Engineer: A phenylalanine stands out from a helix of the target, Mini-ribonuclease 3 from a Clostridiales bacterium, in a site of hydrophobic side chains edged with charged ones.

The target sequence is MKEYSPLELAFLGDAIHTLFVREYVLENFNKPMNEIHRICSHYCSATHQSEVLANLTLTDDEAEIVRRARNAKAKHTAKNAEVKDYKFATAFEALIAYLSLNGKEERLQEVLHLSVK

The starting minibinder is DDDDDDDDEELAALAARFRALIDDVFDALAQGKSFDDIEKFLEAFEAAMRKNSKTEKARRFARLFVAALFRQLRRIRARRARRG

How do they meet?

Analyst: All structures and binding effects here are computed predictions, not experimental results. The binder's first helix covers that phenylalanine, target Phe11, and forms salt bridges with target Asp14 and Arg22. Its third helix runs along target Tyr4, Leu12, Ile16 and Leu19, ending in arginines that pair with target Glu23 and Glu27.

Engineer: What does binder Gln72 to Ala do, in the third helix?

Analyst: It is predicted to improve binding greatly, and this design becomes the reference on which further mutations are made. Glutamine rests against target Leu19, whereas alanine only grazes Leu19 and Glu23. The binder shifts, bringing its Ala12 onto target Phe11 and its Phe18 away. The smaller side chain may let the helices settle into a better fit.

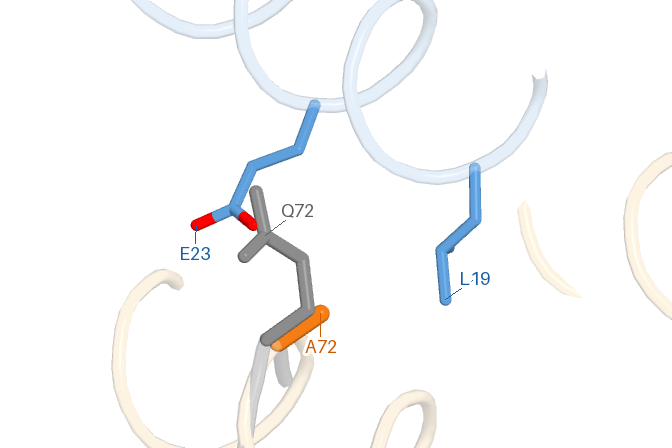
Gln72 to Ala near target Leu19 and Glu23, with the old binder overlaid on the new pose, the old side chain gray, the new one orange and target residues blue. Only one of the repeated predictions is pictured each time, with dashes for its possible hydrogen bonds; the text follows the consensus of the predictions, so the two can differ.

Engineer: And Ile76 to Thr, a turn further along?

Analyst: That ranks far worse than the reference, so isoleucine stays. It lies against target Glu23, which threonine hardly reaches. Even glutamate has a nonpolar stem, and the smaller, more polar threonine probably covers it poorly.

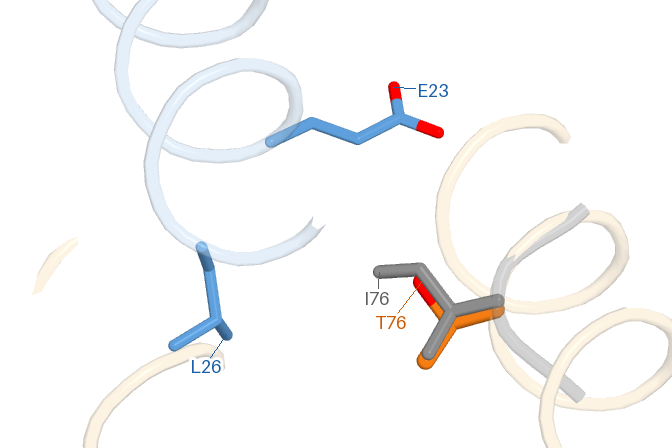
Ile76 to Thr beside target Glu23 and Leu26.

Engineer: What about Phe61 to Asp, earlier in that helix?

Analyst: The calculation strongly disfavors it. The ring sits among target Tyr4, Leu12 and Leu101; aspartate gives these up for target Phe11, and the binder moves. A short, charged group seems ill suited to this hydrophobic patch.

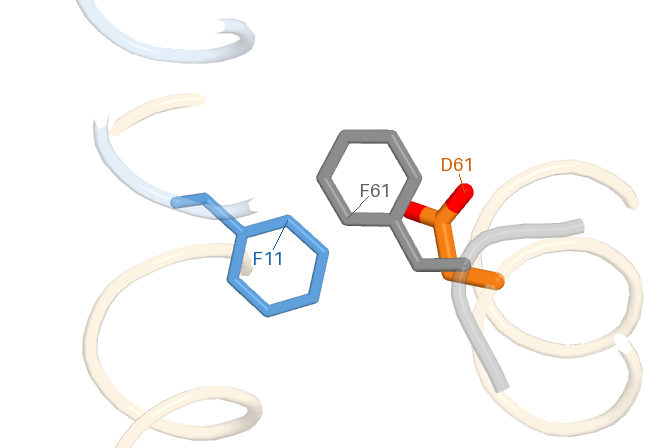
Phe61 to Asp near target Phe11, with the old binder overlaid on the new pose.

Engineer: The next step combines Leu64 to Glu, Arg79 to Lys and Arg80 to Ile, all in the third helix.

Analyst: Together they are predicted to impair binding severely. Leu64 lies against target Ser100 and Leu101, while glutamate only brushes Leu12 and Leu101. Lys79 keeps the salt bridge to target Glu27 but loses the one to Glu23, and position 80 loses a faint touch on target Leu26. Lost packing and lost charge pairing could both contribute.

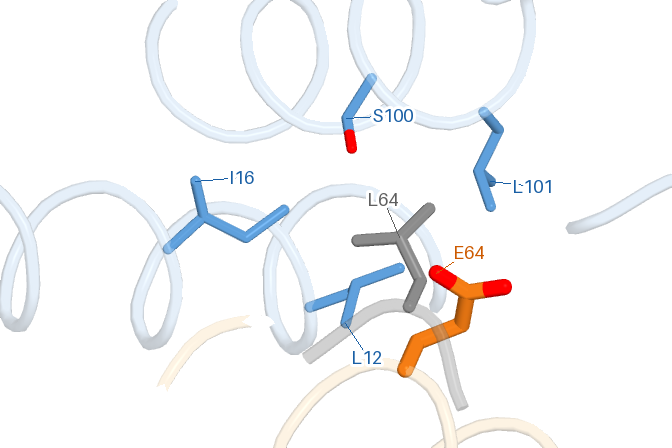
Leu64 to Glu among target Leu12, Ile16, Ser100 and Leu101.

Engineer: How do Asp4 to Glu, near the binder's N-terminus, and Ala72 to His fare?

Analyst: The pair ranks far worse. Position 4 loses its salt bridge to target Lys2. Histidine reaches target Leu19 and Phe20, making more contact than alanine, but the pose changes and binder Ala12 leaves target Phe11. Bulk at 72 may be responsible, though this step cannot separate the mutations.

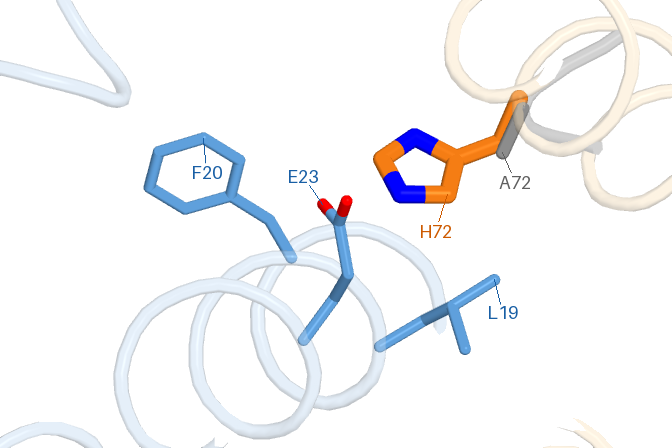
Ala72 to His near target Leu19, Phe20 and Glu23, with the old binder overlaid on the new pose.

Engineer: And Phe26 to Ile in the first helix, with Ala72 to Phe?

Analyst: These are strongly disfavored by the calculation. Phe26 spans target Leu19, Arg22, Glu23 and Leu26, while isoleucine keeps only Arg22 and Leu26. The new ring at 72 takes up target Leu19 and Glu23, and again the binder shifts its Ala12 off target Phe11. Either mutation could carry the cost.

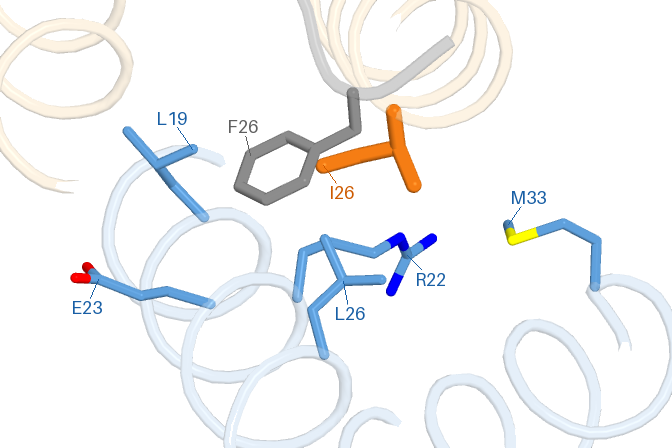
Phe26 to Ile among target Leu19, Arg22, Glu23 and Leu26.

Engineer: What does Ala72 to Arg do alone?

Analyst: It ranks far worse. Arginine rests on target Leu19 and gains a salt bridge to Glu23, yet the pose moves and binder Ala12 again loses target Phe11. With glutamine also well behind alanine, I infer that this position has little room, and that a salt bridge cannot repay the disturbed fit.

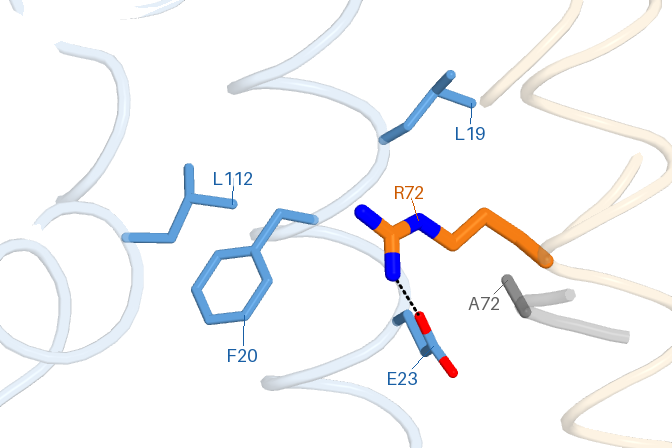
Ala72 to Arg near target Leu19, Phe20, Glu23 and Leu112.

Engineer: What happens with Phe61 to Ile?

Analyst: It is predicted to impair binding, though less than aspartate. Isoleucine keeps target Tyr4 and adds Phe11, but loses Leu12 and Leu101. Being hydrophobic is apparently not enough; a side chain branched near the backbone may lack the reach.

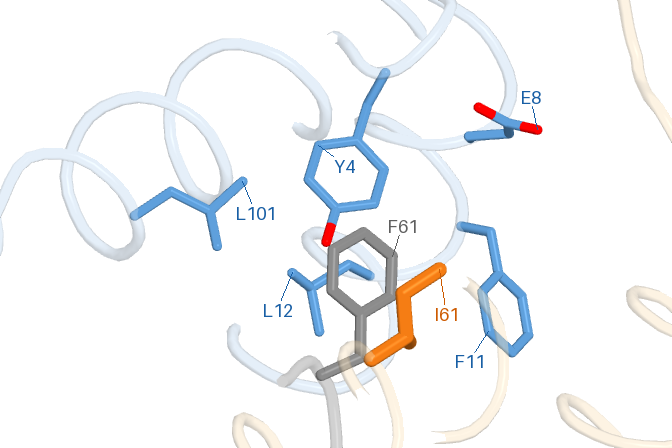
Phe61 to Ile among target Tyr4, Phe11, Leu12 and Leu101.

Engineer: And Phe65 to Leu with Ala68 to Ile, midway along the third helix?

Analyst: That design ranks worse. Position 65 trades target Ala15 and Leu19 for Leu12. Position 68 goes from skimming target Leu19 to resting on Ile16, while binder Leu64 loses target Leu101. The packing is rearranged, with no clear culprit.

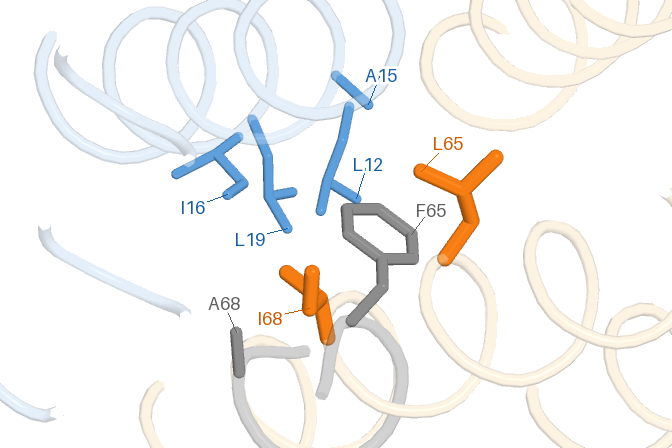
Phe65 to Leu and Ala68 to Ile against target Leu12, Ala15, Ile16 and Leu19.

Engineer: Next come Asp4 to Arg and Ile22 to Leu in the first helix, with Arg75 to Thr in the third.

Analyst: Predicted binding is about unchanged, so the reference stands. Position 4 loses its salt bridge to target Lys2, and 75 swaps its bridge to target Glu23 for contact with Gln109. Ile22 lies on target Thr18, Leu19 and Arg22; leucine covers Ala15 and Thr18, with a backbone hydrogen bond to Arg22. In the shifted pose, binder Phe26 gains target Met33, Ile36 and His37, perhaps offsetting the losses.

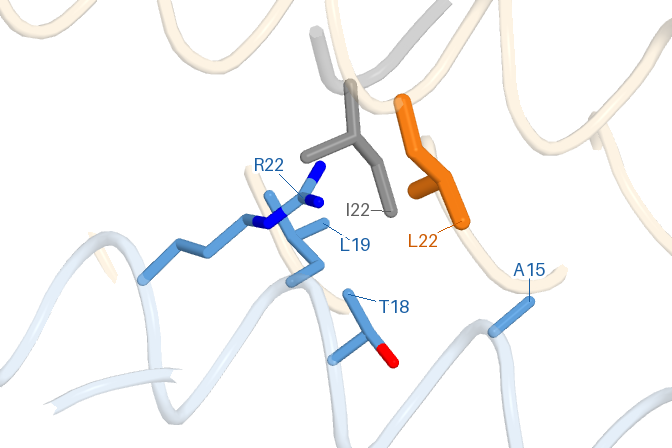
Ile22 to Leu beside target Ala15, Thr18, Leu19 and Arg22.

Engineer: What about Ala12 to Arg in the first helix?

Analyst: It ranks about level and is not kept. Both side chains lean on target Phe11, so arginine's nonpolar stem may simply stand in for alanine.

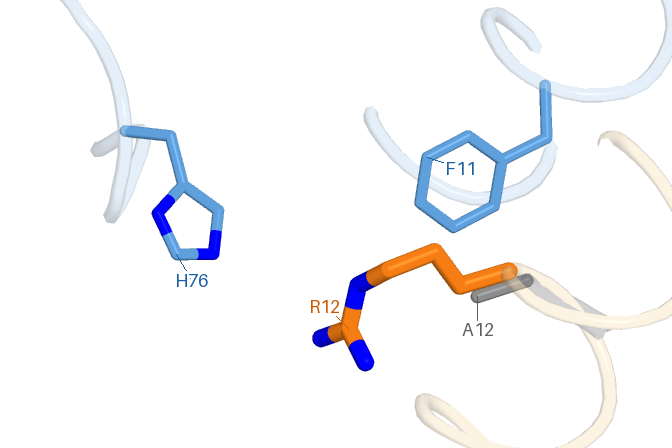
Ala12 to Arg near target Phe11 and His76.

Engineer: And Asp7 to Gln and Leu11 to Ser in the first helix, plus Lys57 to Ala in the third?

Analyst: The calculation disfavors them heavily. Binder Asp7 pairs with target Lys2, Leu11 rests on target Glu8, and Lys57 lies along target Tyr4 while bridging to Glu8. None of the replacements holds a lasting contact, and binder Phe61 loses Tyr4 too. This end of the interface seems to loosen, though each mutation's share is unknown.

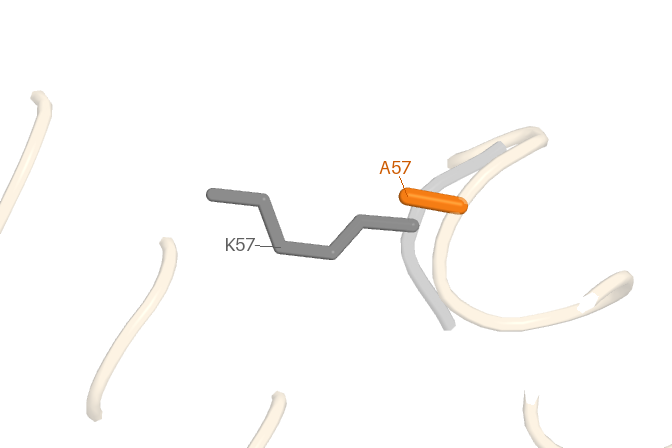
Lys57 to Ala, with the old binder overlaid on the new pose and no target residue near enough to draw.

Engineer: How about Arg19 to Lys in the first helix, with Leu64 to Ile and Ala68 to Lys?

Analyst: This step is favored by the calculation, and all three join Ala72 in the reference. Lys19 preserves the salt bridge to target Asp14, and Ile64 keeps target Leu101 but not Ser100. Where alanine only skims target Leu19, Lys68 lies along Ile16, hydrogen bonds to Ser100 and pairs with Glu105. A nonpolar stem with a charged tip suits that boundary and plausibly explains the gain, but no variant isolates it.

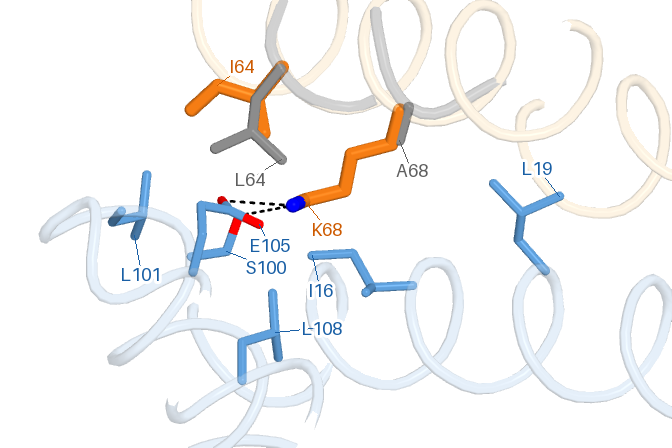
Ala68 to Lys and Leu64 to Ile among target Ile16, Ser100, Leu101 and Glu105.

Engineer: What follows from Leu11 to Val and Leu29 to Val in the first helix, with Arg75 to Lys?

Analyst: They rank worse than the new reference. Val11 keeps target Glu8 but loses Phe11, which leucine now reaches. Position 29 still only grazes target Leu26, and 75 still pairs with target Glu23. Binder Arg60 and Phe61 both lose target Tyr4. Shortening position 11 may unsettle that region, although the other mutations could contribute.

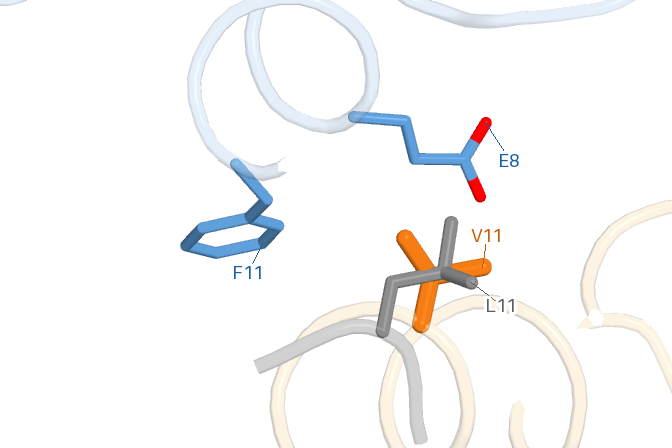
Leu11 to Val beside target Glu8 and Phe11.

Engineer: And Asp8 to Leu in the first helix, with Phe61 to Met?

Analyst: The pair is predicted to improve binding, and both enter the reference. Aspartate scarcely meets target Leu7 and Phe11, while leucine settles against both and against Glu8, also removing a negative charge near that glutamate. Flexible, unbranched methionine keeps target Tyr4 and Leu12, though it loses Glu8. Better hydrophobic coverage is a likely reason, but the credit belongs to the pair.

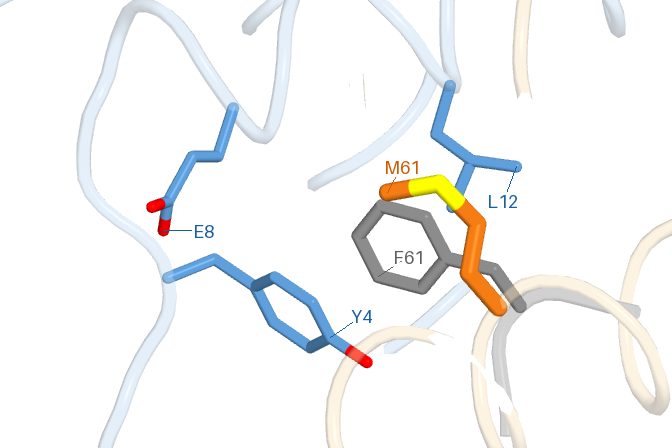
Phe61 to Met near target Tyr4, Glu8 and Leu12.

Engineer: What does Ala12 to Arg do on this reference?

Analyst: The calculation is again indifferent, and alanine stays. Either residue contacts target Phe11, and binder Leu8 loses target Glu8 at no evident cost.

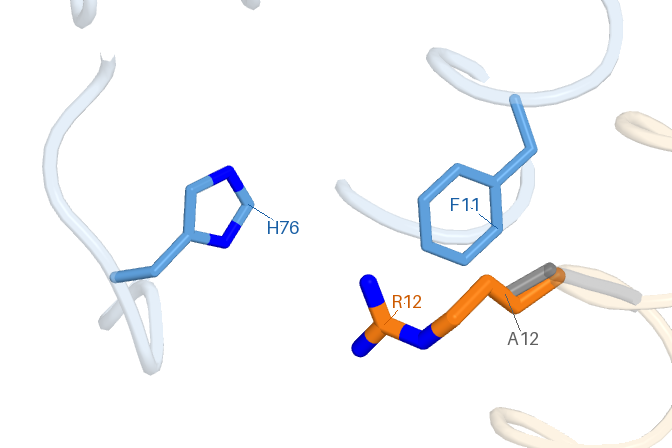
Ala12 to Arg beside target Phe11 and His76.

Engineer: And Arg59 to Glu with Phe65 to Leu, in the third helix?

Analyst: They rank about the same as the reference and are not adopted. Neither residue at 59 engages the target consistently. Phe65 covers target Ala15, Ile16 and Leu19, while leucine covers Leu12 and Ala15. Leucine seems tolerable here, so its earlier setback may reflect the accompanying Ile68 or the different reference.

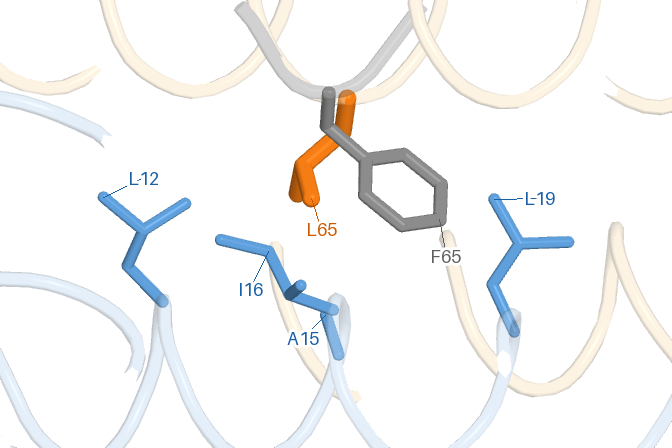
Phe65 to Leu among target Leu12, Ala15, Ile16 and Leu19.

Engineer: Which design is best overall?

Analyst: The one carrying Asp8 to Leu, Arg19 to Lys, Phe61 to Met, Leu64 to Ile, Ala68 to Lys and Gln72 to Ala. It ranks far better than the start, and its interface is predicted with confidence.

Its sequence is DDDDDDDLEELAALAARFKALIDDVFDALAQGKSFDDIEKFLEAFEAAMRKNSKTEKARRMARIFVAKLFRALRRIRARRARRG

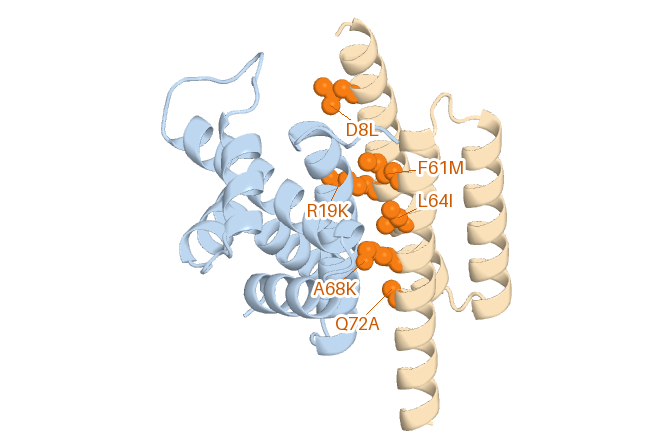
The whole final complex, with the target pale blue, the binder pale orange and side chains that differ from the start as orange spheres.

Engineer: What does this target want from a binder?

Analyst: The predictions favor two helices laying hydrophobic side chains closely along the site. In the first, Leu8, Ala12 and Ala15 cover target Phe11, Leu11 meets target Tyr4, and Ile22 and Phe26 cover target Leu19 and Arg22. In the third, they favor a long hydrophobic residue at 61 reaching target Tyr4 and Leu12, nonpolar residues at 64, 65 and 76, and especially a small alanine at 72, opposite target Leu19.

Around that core, the favored design matches charges: binder Lys57 with target Glu8, Lys19 with Asp14, Asp23 with Arg22, Lys68 with Glu105, Arg75 with Glu23 and Arg79 with Glu27. The predictions argue against bulk at 72, even when it adds a salt bridge, against aspartate or isoleucine at 61 and threonine at 76, and against stripping the contacts of binder positions 7, 11 and 57 together.